# Side-chain changes in a minibinder for a dodder protein

The target is a pectinesterase inhibitor domain-containing protein from Cuscuta epithymum.

Target sequence: MTSSSHKLPIIFSFFLALVSFTTVNGDLIDTVCAKTLRPASCQQTLRSDPRSTTADLKGLGLVSVDIATKQAISGKALAQGLLNVNFDQRVKSAISSCLEKYDDSVFYLGQCSESLRSGNYGGLNFEASSAGNSIGACEDGFADLPKPEPRQLETANSNLQGVCDIVLVISNLLFKAKRFIN

Starting binder: MTVKEKLKELSKKYDGMFSYYSPMYDDDDPIVGIGVAMKKNGKYIKFYEEVPDNEEEKEKAYKKILELIEK

Every structure here, and every gain, loss or tie, is a computational estimate rather than a measurement.

## 1. P23K

We begin with P23K, in the binder's first strand, and the modelled interface deteriorates. Lysine rests against the target's Phe175, as proline did, but binder Tyr21 and Asp29 lose their hydrogen bonds to Asn172 and Arg179. Perhaps the rigid proline helps position those residues. We keep the parent sequence.

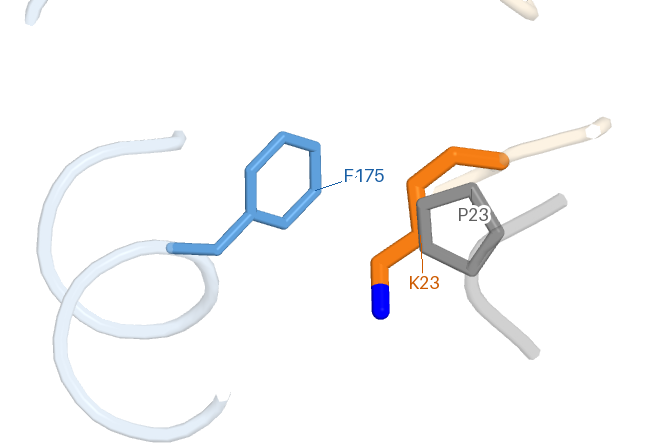
P23K beside target Phe175, with the old side chain gray, the new one orange and target residues blue. Here and below, any dashes link polar atoms that lie close in one sampled model; a bond that most other predictions lack is treated as absent in the text.

## 2. Y20F, Y44H and K46Y

Together, Y20F, Y44H and K46Y leave the modelled interface essentially unchanged. In the third strand, His44 preserves tyrosine's hydrogen bond to target Asp104 but loses Tyr108. Nearby, Tyr46 trades lysine's salt bridge with Glu127 for a hydrogen bond and lays its ring against Phe107 and Phe126. Position 20, in the first strand, makes no lasting contact either way. Gains and losses may cancel, and nothing is carried forward.

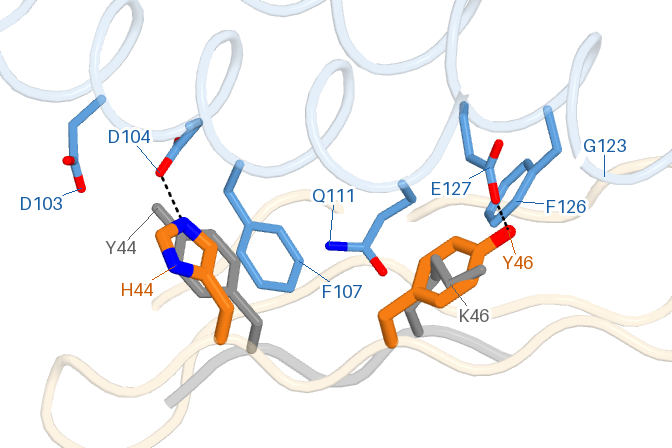
K46Y and Y44H with target Asp104, Phe107, Phe126, Glu127 and their neighbours.

## 3. Y25K, Y44H and K46Y

With Y25K, Y44H and K46Y, the modelled interface improves. His44 again hydrogen-bonds to target Asp104, and Tyr46 again joins Phe107, Phe126 and Glu127. In a binder loop, Lys25 gives up tyrosine's contacts with Lys176 and Phe180. Dropping Y20F, adding Y25K or both could explain the difference from the previous mutant. All three substitutions enter the parent sequence.

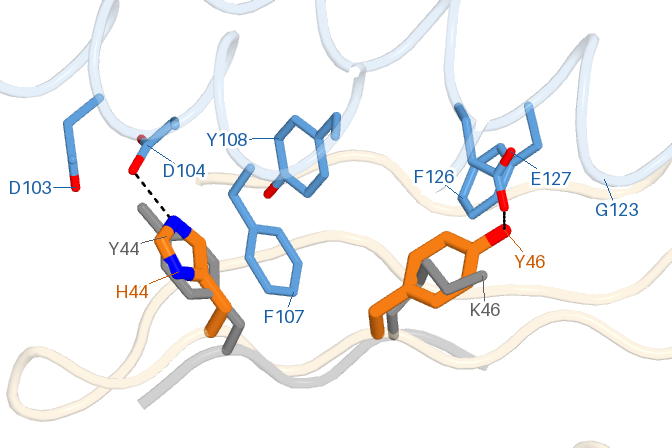
Y44H and K46Y among target residues including Asp104, Phe107, Tyr108, Phe126 and Glu127.

## 4. E50Q

E50Q removes a charge from the third strand, and the modelled interface deteriorates sharply. Glutamate only grazed target Asn120, Gly122, Gly123 and Phe175. Glutamine settles against Phe175, while binder Tyr21 loses that ring and His44 sits less closely against Asp104. These small changes hardly explain so large an effect. Glu50 stays.

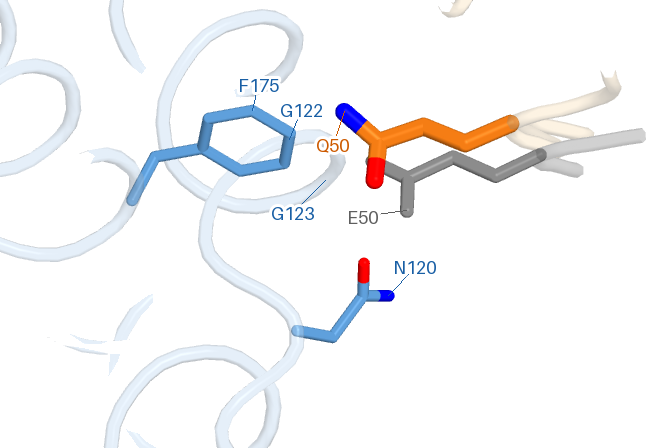
E50Q near target Asn120, Gly122, Gly123 and Phe175.

## 5. M17V

A large deterioration of the modelled interface follows M17V. From its loop, methionine stretched across target Phe126, Ser129, Ser130 and Asn133, whereas valine reaches only Phe126. The short, branched side chain probably leaves too much of this helix uncovered, despite a new salt bridge from binder Lys39 to Glu100. The parent sequence keeps methionine.

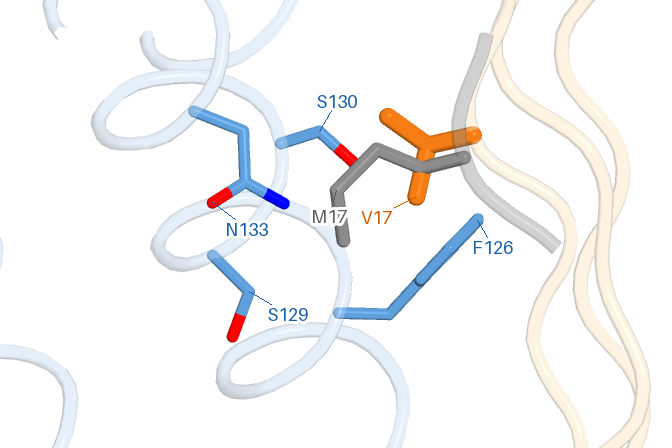
M17V facing target Phe126, Ser129, Ser130 and Asn133.

## 6. D26W, I31D and K39H

When we combine D26W, I31D and K39H, the modelled interface deteriorates. Loop residue 26, previously without a stable partner, now touches target Phe175 and Lys176. In the second strand, Asp31 loses isoleucine's contacts with Phe175 and Arg179, and His39 replaces salt bridges to Asp103 and Asp104 with a hydrogen bond to Asp104. The binder also shifts, so we cannot single out a cause. None is kept.

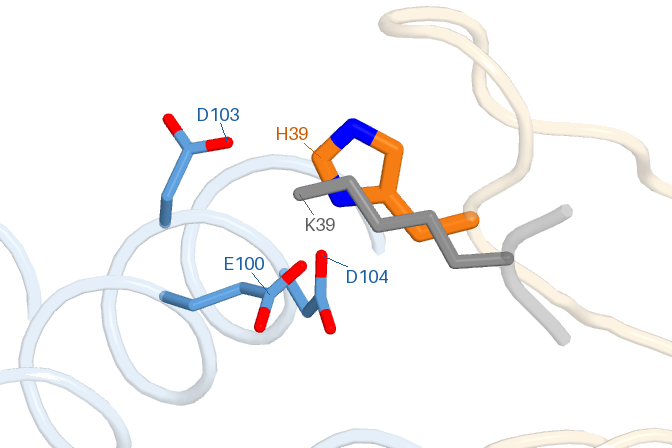
K39H opposite target Glu100, Asp103 and Asp104.

## 7. K39Y

K39Y alone makes the modelled interface deteriorate severely. Lysine paired with target Asp103 and Asp104; with tyrosine, the binder can no longer be placed reliably. This acidic patch likely favors a flexible, positive side chain, a reading that also fits the histidine mutant. Lys39 remains.

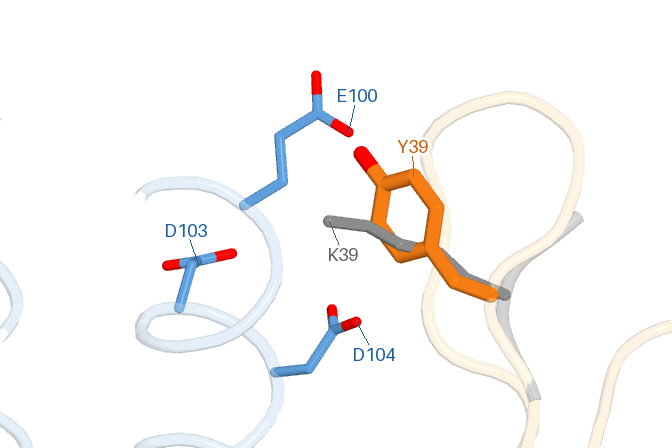
K39Y with target Glu100, Asp103 and Asp104.

## 8. E50A

Back at position 50, E50A makes the modelled interface deteriorate greatly. Alanine loses even glutamate's glancing contacts around target Gly122 and Phe175. Both neutral replacements fare badly, so the charge may matter, although the contacts do not show how. We retain glutamate.

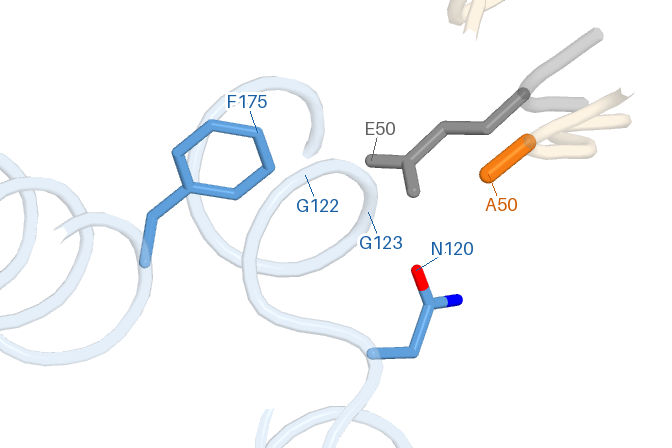
E50A near target Asn120, Gly122, Gly123 and Phe175.

## 9. Y21L, H44Y and Y46K

Next come Y21L, H44Y and Y46K, and the modelled interface deteriorates. Leu21, in the first strand, loses tyrosine's contact with target Phe175. The other substitutions restore starting residues: Tyr44 regains Tyr108, and Lys46 recovers Gln111 and the Glu127 salt bridge but leaves Phe107 and Phe126. Aromatic contact may be worth more than that charge pair, though position 46 is not tested alone. The parent sequence stands.

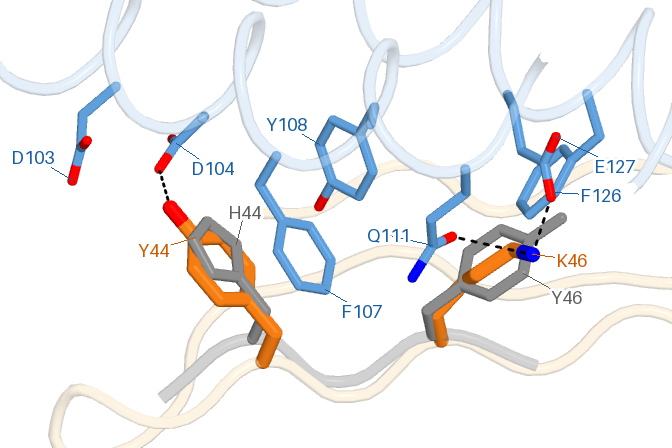
H44Y and Y46K with target residues including Asp104, Phe107, Gln111, Phe126 and Glu127.

## 10. F18M, A37P and H44E

For F18M, A37P and H44E, the modelled interface deteriorates drastically, and no dependable binding arrangement emerges. Phe18, in the first strand, had only brushed target Phe126. Ala37, in the second, sat against Tyr108 and Phe126, and proline could disrupt that strand's backbone hydrogen bonding. Glu44 would put a negative charge where histidine bonded to Asp104. Either is a plausible cause, and the set is discarded.

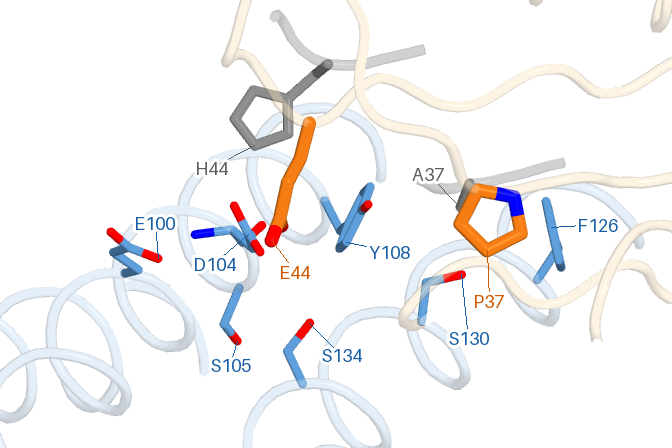
H44E and A37P, overlaid on the parent's pose, near target residues including Asp104, Tyr108 and Phe126.

## 11. M17Q, M24E and A37K

The modelled interface deteriorates steeply with M17Q, M24E and A37K. Gln17 loses methionine's whole footprint from target Phe126 to Asn133, and Glu24, in the first strand, loses Lys176. Lys37 keeps alanine's partners and adds a hydrogen bond to Ser130. The loss at 17 echoes the valine mutant, but the substitutions cannot be separated. We keep none.

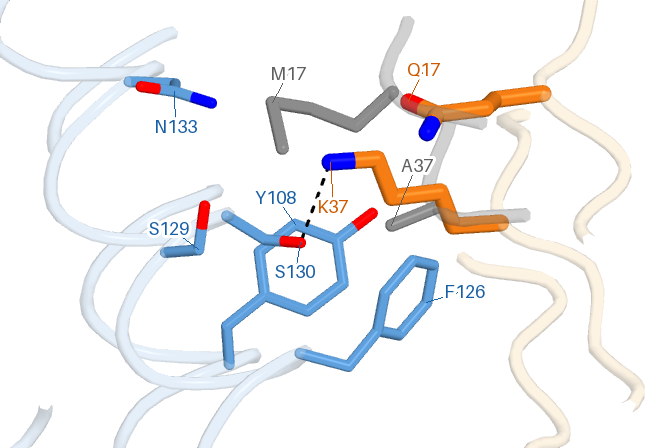
A37K and M17Q with target Tyr108, Phe126, Ser129, Ser130 and Asn133.

## 12. F18M

On its own, F18M improves the modelled interface. Where phenylalanine skimmed target Phe126, methionine lies against Asn133. Binder Met17 releases Phe126, Ser129 and Ser130, while Tyr20 gains contact with Phe126 and a hydrogen bond to Asn125. The flexible side chain may let the first strand settle differently against this helix. Met18 joins the parent sequence, and its success points to the other substitutions as the trouble in mutant 10.

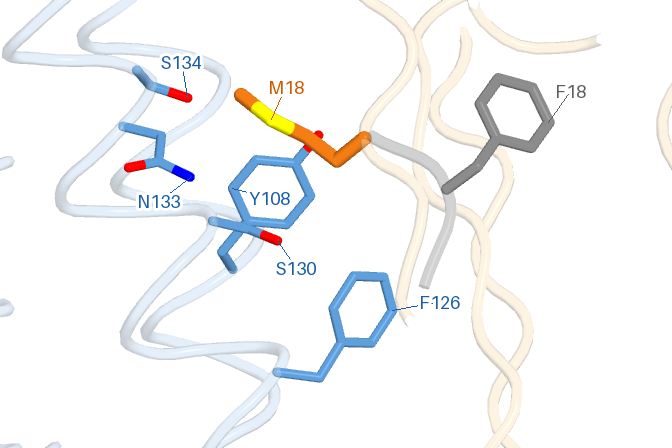
F18M, with the old binder overlaid on the new pose, near target Tyr108, Phe126, Ser130, Asn133 and Ser134.

## 13. D29A, I31V and A37H

D29A, I31V and A37H bring a deterioration in the modelled interface. Loop residue Ala29 loses aspartate's salt bridge to target Arg179, and Val31 loses a faint contact there. His37 leaves Phe126, touches Asp104 and Phe107, and hydrogen-bonds to Tyr108, while binder His44 loses its bond to Asp104. Crowding between the histidines is one possibility. The parent sequence is unchanged.

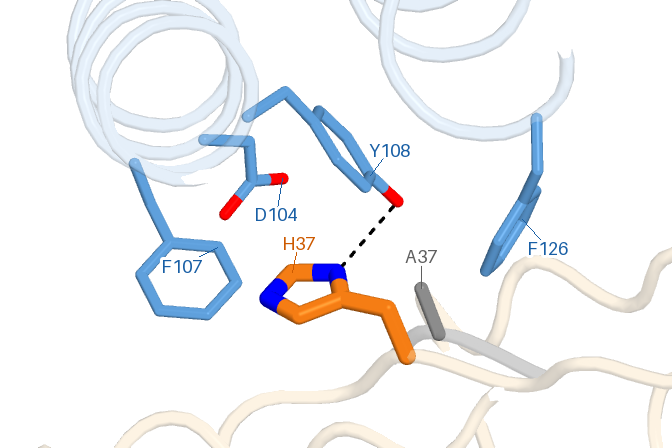
A37H among target Asp104, Phe107, Tyr108 and Phe126.

## 14. M18Q

With M18Q, the modelled interface improves. Methionine simply touched target Asn133; glutamine hydrogen-bonds to it and also meets Tyr108 and Ser130. Similar in reach but tipped with an amide, it seems better matched to this polar surface, even though binder Asp29 loses its salt bridge to Arg179. We carry Gln18 forward.

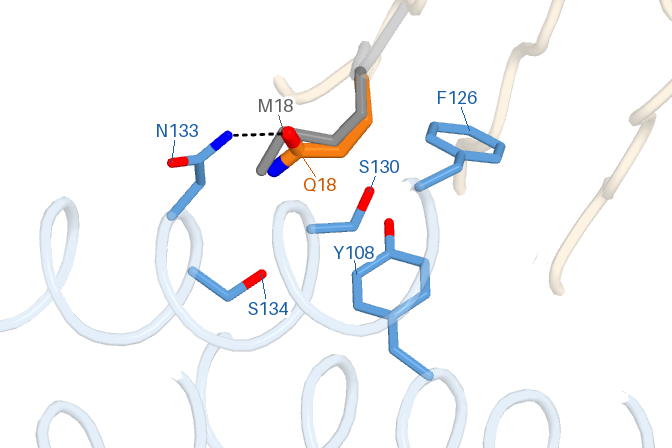
M18Q with target Tyr108, Phe126, Ser130, Asn133 and Ser134.

## 15. Y20M, I31G and G35L

Under Y20M, I31G and G35L, the modelled interface deteriorates heavily. Met20 still touches target Phe126 but lacks the hydroxyl that bonded to Asn125. In the second strand, Gly31 loses light contacts with Phe175 and Arg179, while Leu35 presses against Phe126, which glycine scarcely reached. Binder Gln18 loses its partners, suggesting that the first strand has been displaced. These substitutions are set aside.

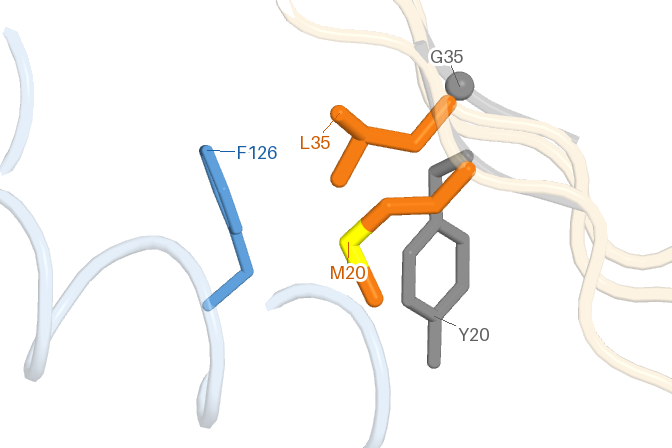
Y20M and G35L beside target Phe126, with the old binder overlaid on the new pose.

## 16. H44L

H44L causes a large deterioration of the modelled interface. Leucine keeps the contact with target Phe107 but cannot hydrogen-bond to Asp104, and binder Tyr46 loses Phe107. Histidine and tyrosine both offer a ring and a hydrogen-bond donor, while leucine and glutamate do not, so that combination probably matters. His44 stays.

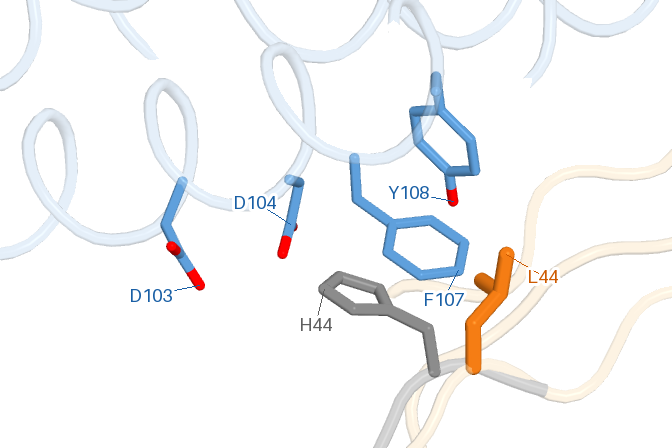
H44L with target Asp103, Asp104, Phe107 and Tyr108.

## What the target asks of a binder

The best design is mutant 14, carrying F18Q, Y25K, Y44H and K46Y. Its modelled interface is confidently predicted and greatly improved over the start.

Final binder: MTVKEKLKELSKKYDGMQSYYSPMKDDDDPIVGIGVAMKKNGKHIYFYEEVPDNEEEKEKAYKKILELIEK

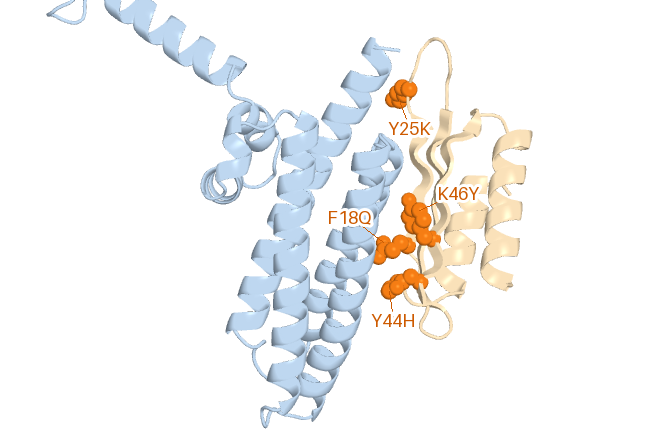
The final complex, with the target pale blue, the binder pale orange and side chains that differ from the start as orange spheres.

The predictions favor a binder sheet that surrounds the target's exposed Phe126 with Tyr20, Tyr46, Tyr48 and a small Ala37. Tyrosine appears to suit this surface because its ring covers nonpolar area while its hydroxyl can bond to a neighbour: Asn125 for position 20, Glu127 for position 46.

At the target's acidic patch of Glu100, Asp103 and Asp104, they favor lysine at binder position 39 and a hydrogen-bond-donating ring at 44. Near Asn133, glutamine at 18 does better than methionine, which does better than phenylalanine. At the far edge, binder Met24 covers Phe175 and Asp26 pairs with Arg179, though neither is tested alone.

The predictions argue against tyrosine at 39, leucine at 44, lysine at 23 and neutralizing Glu50, however peripheral it looks. Valine at 17 also fares badly, although it is tried only before position 18 changes. Proline or larger residues at 37 deserve caution, but that evidence comes only from combined substitutions.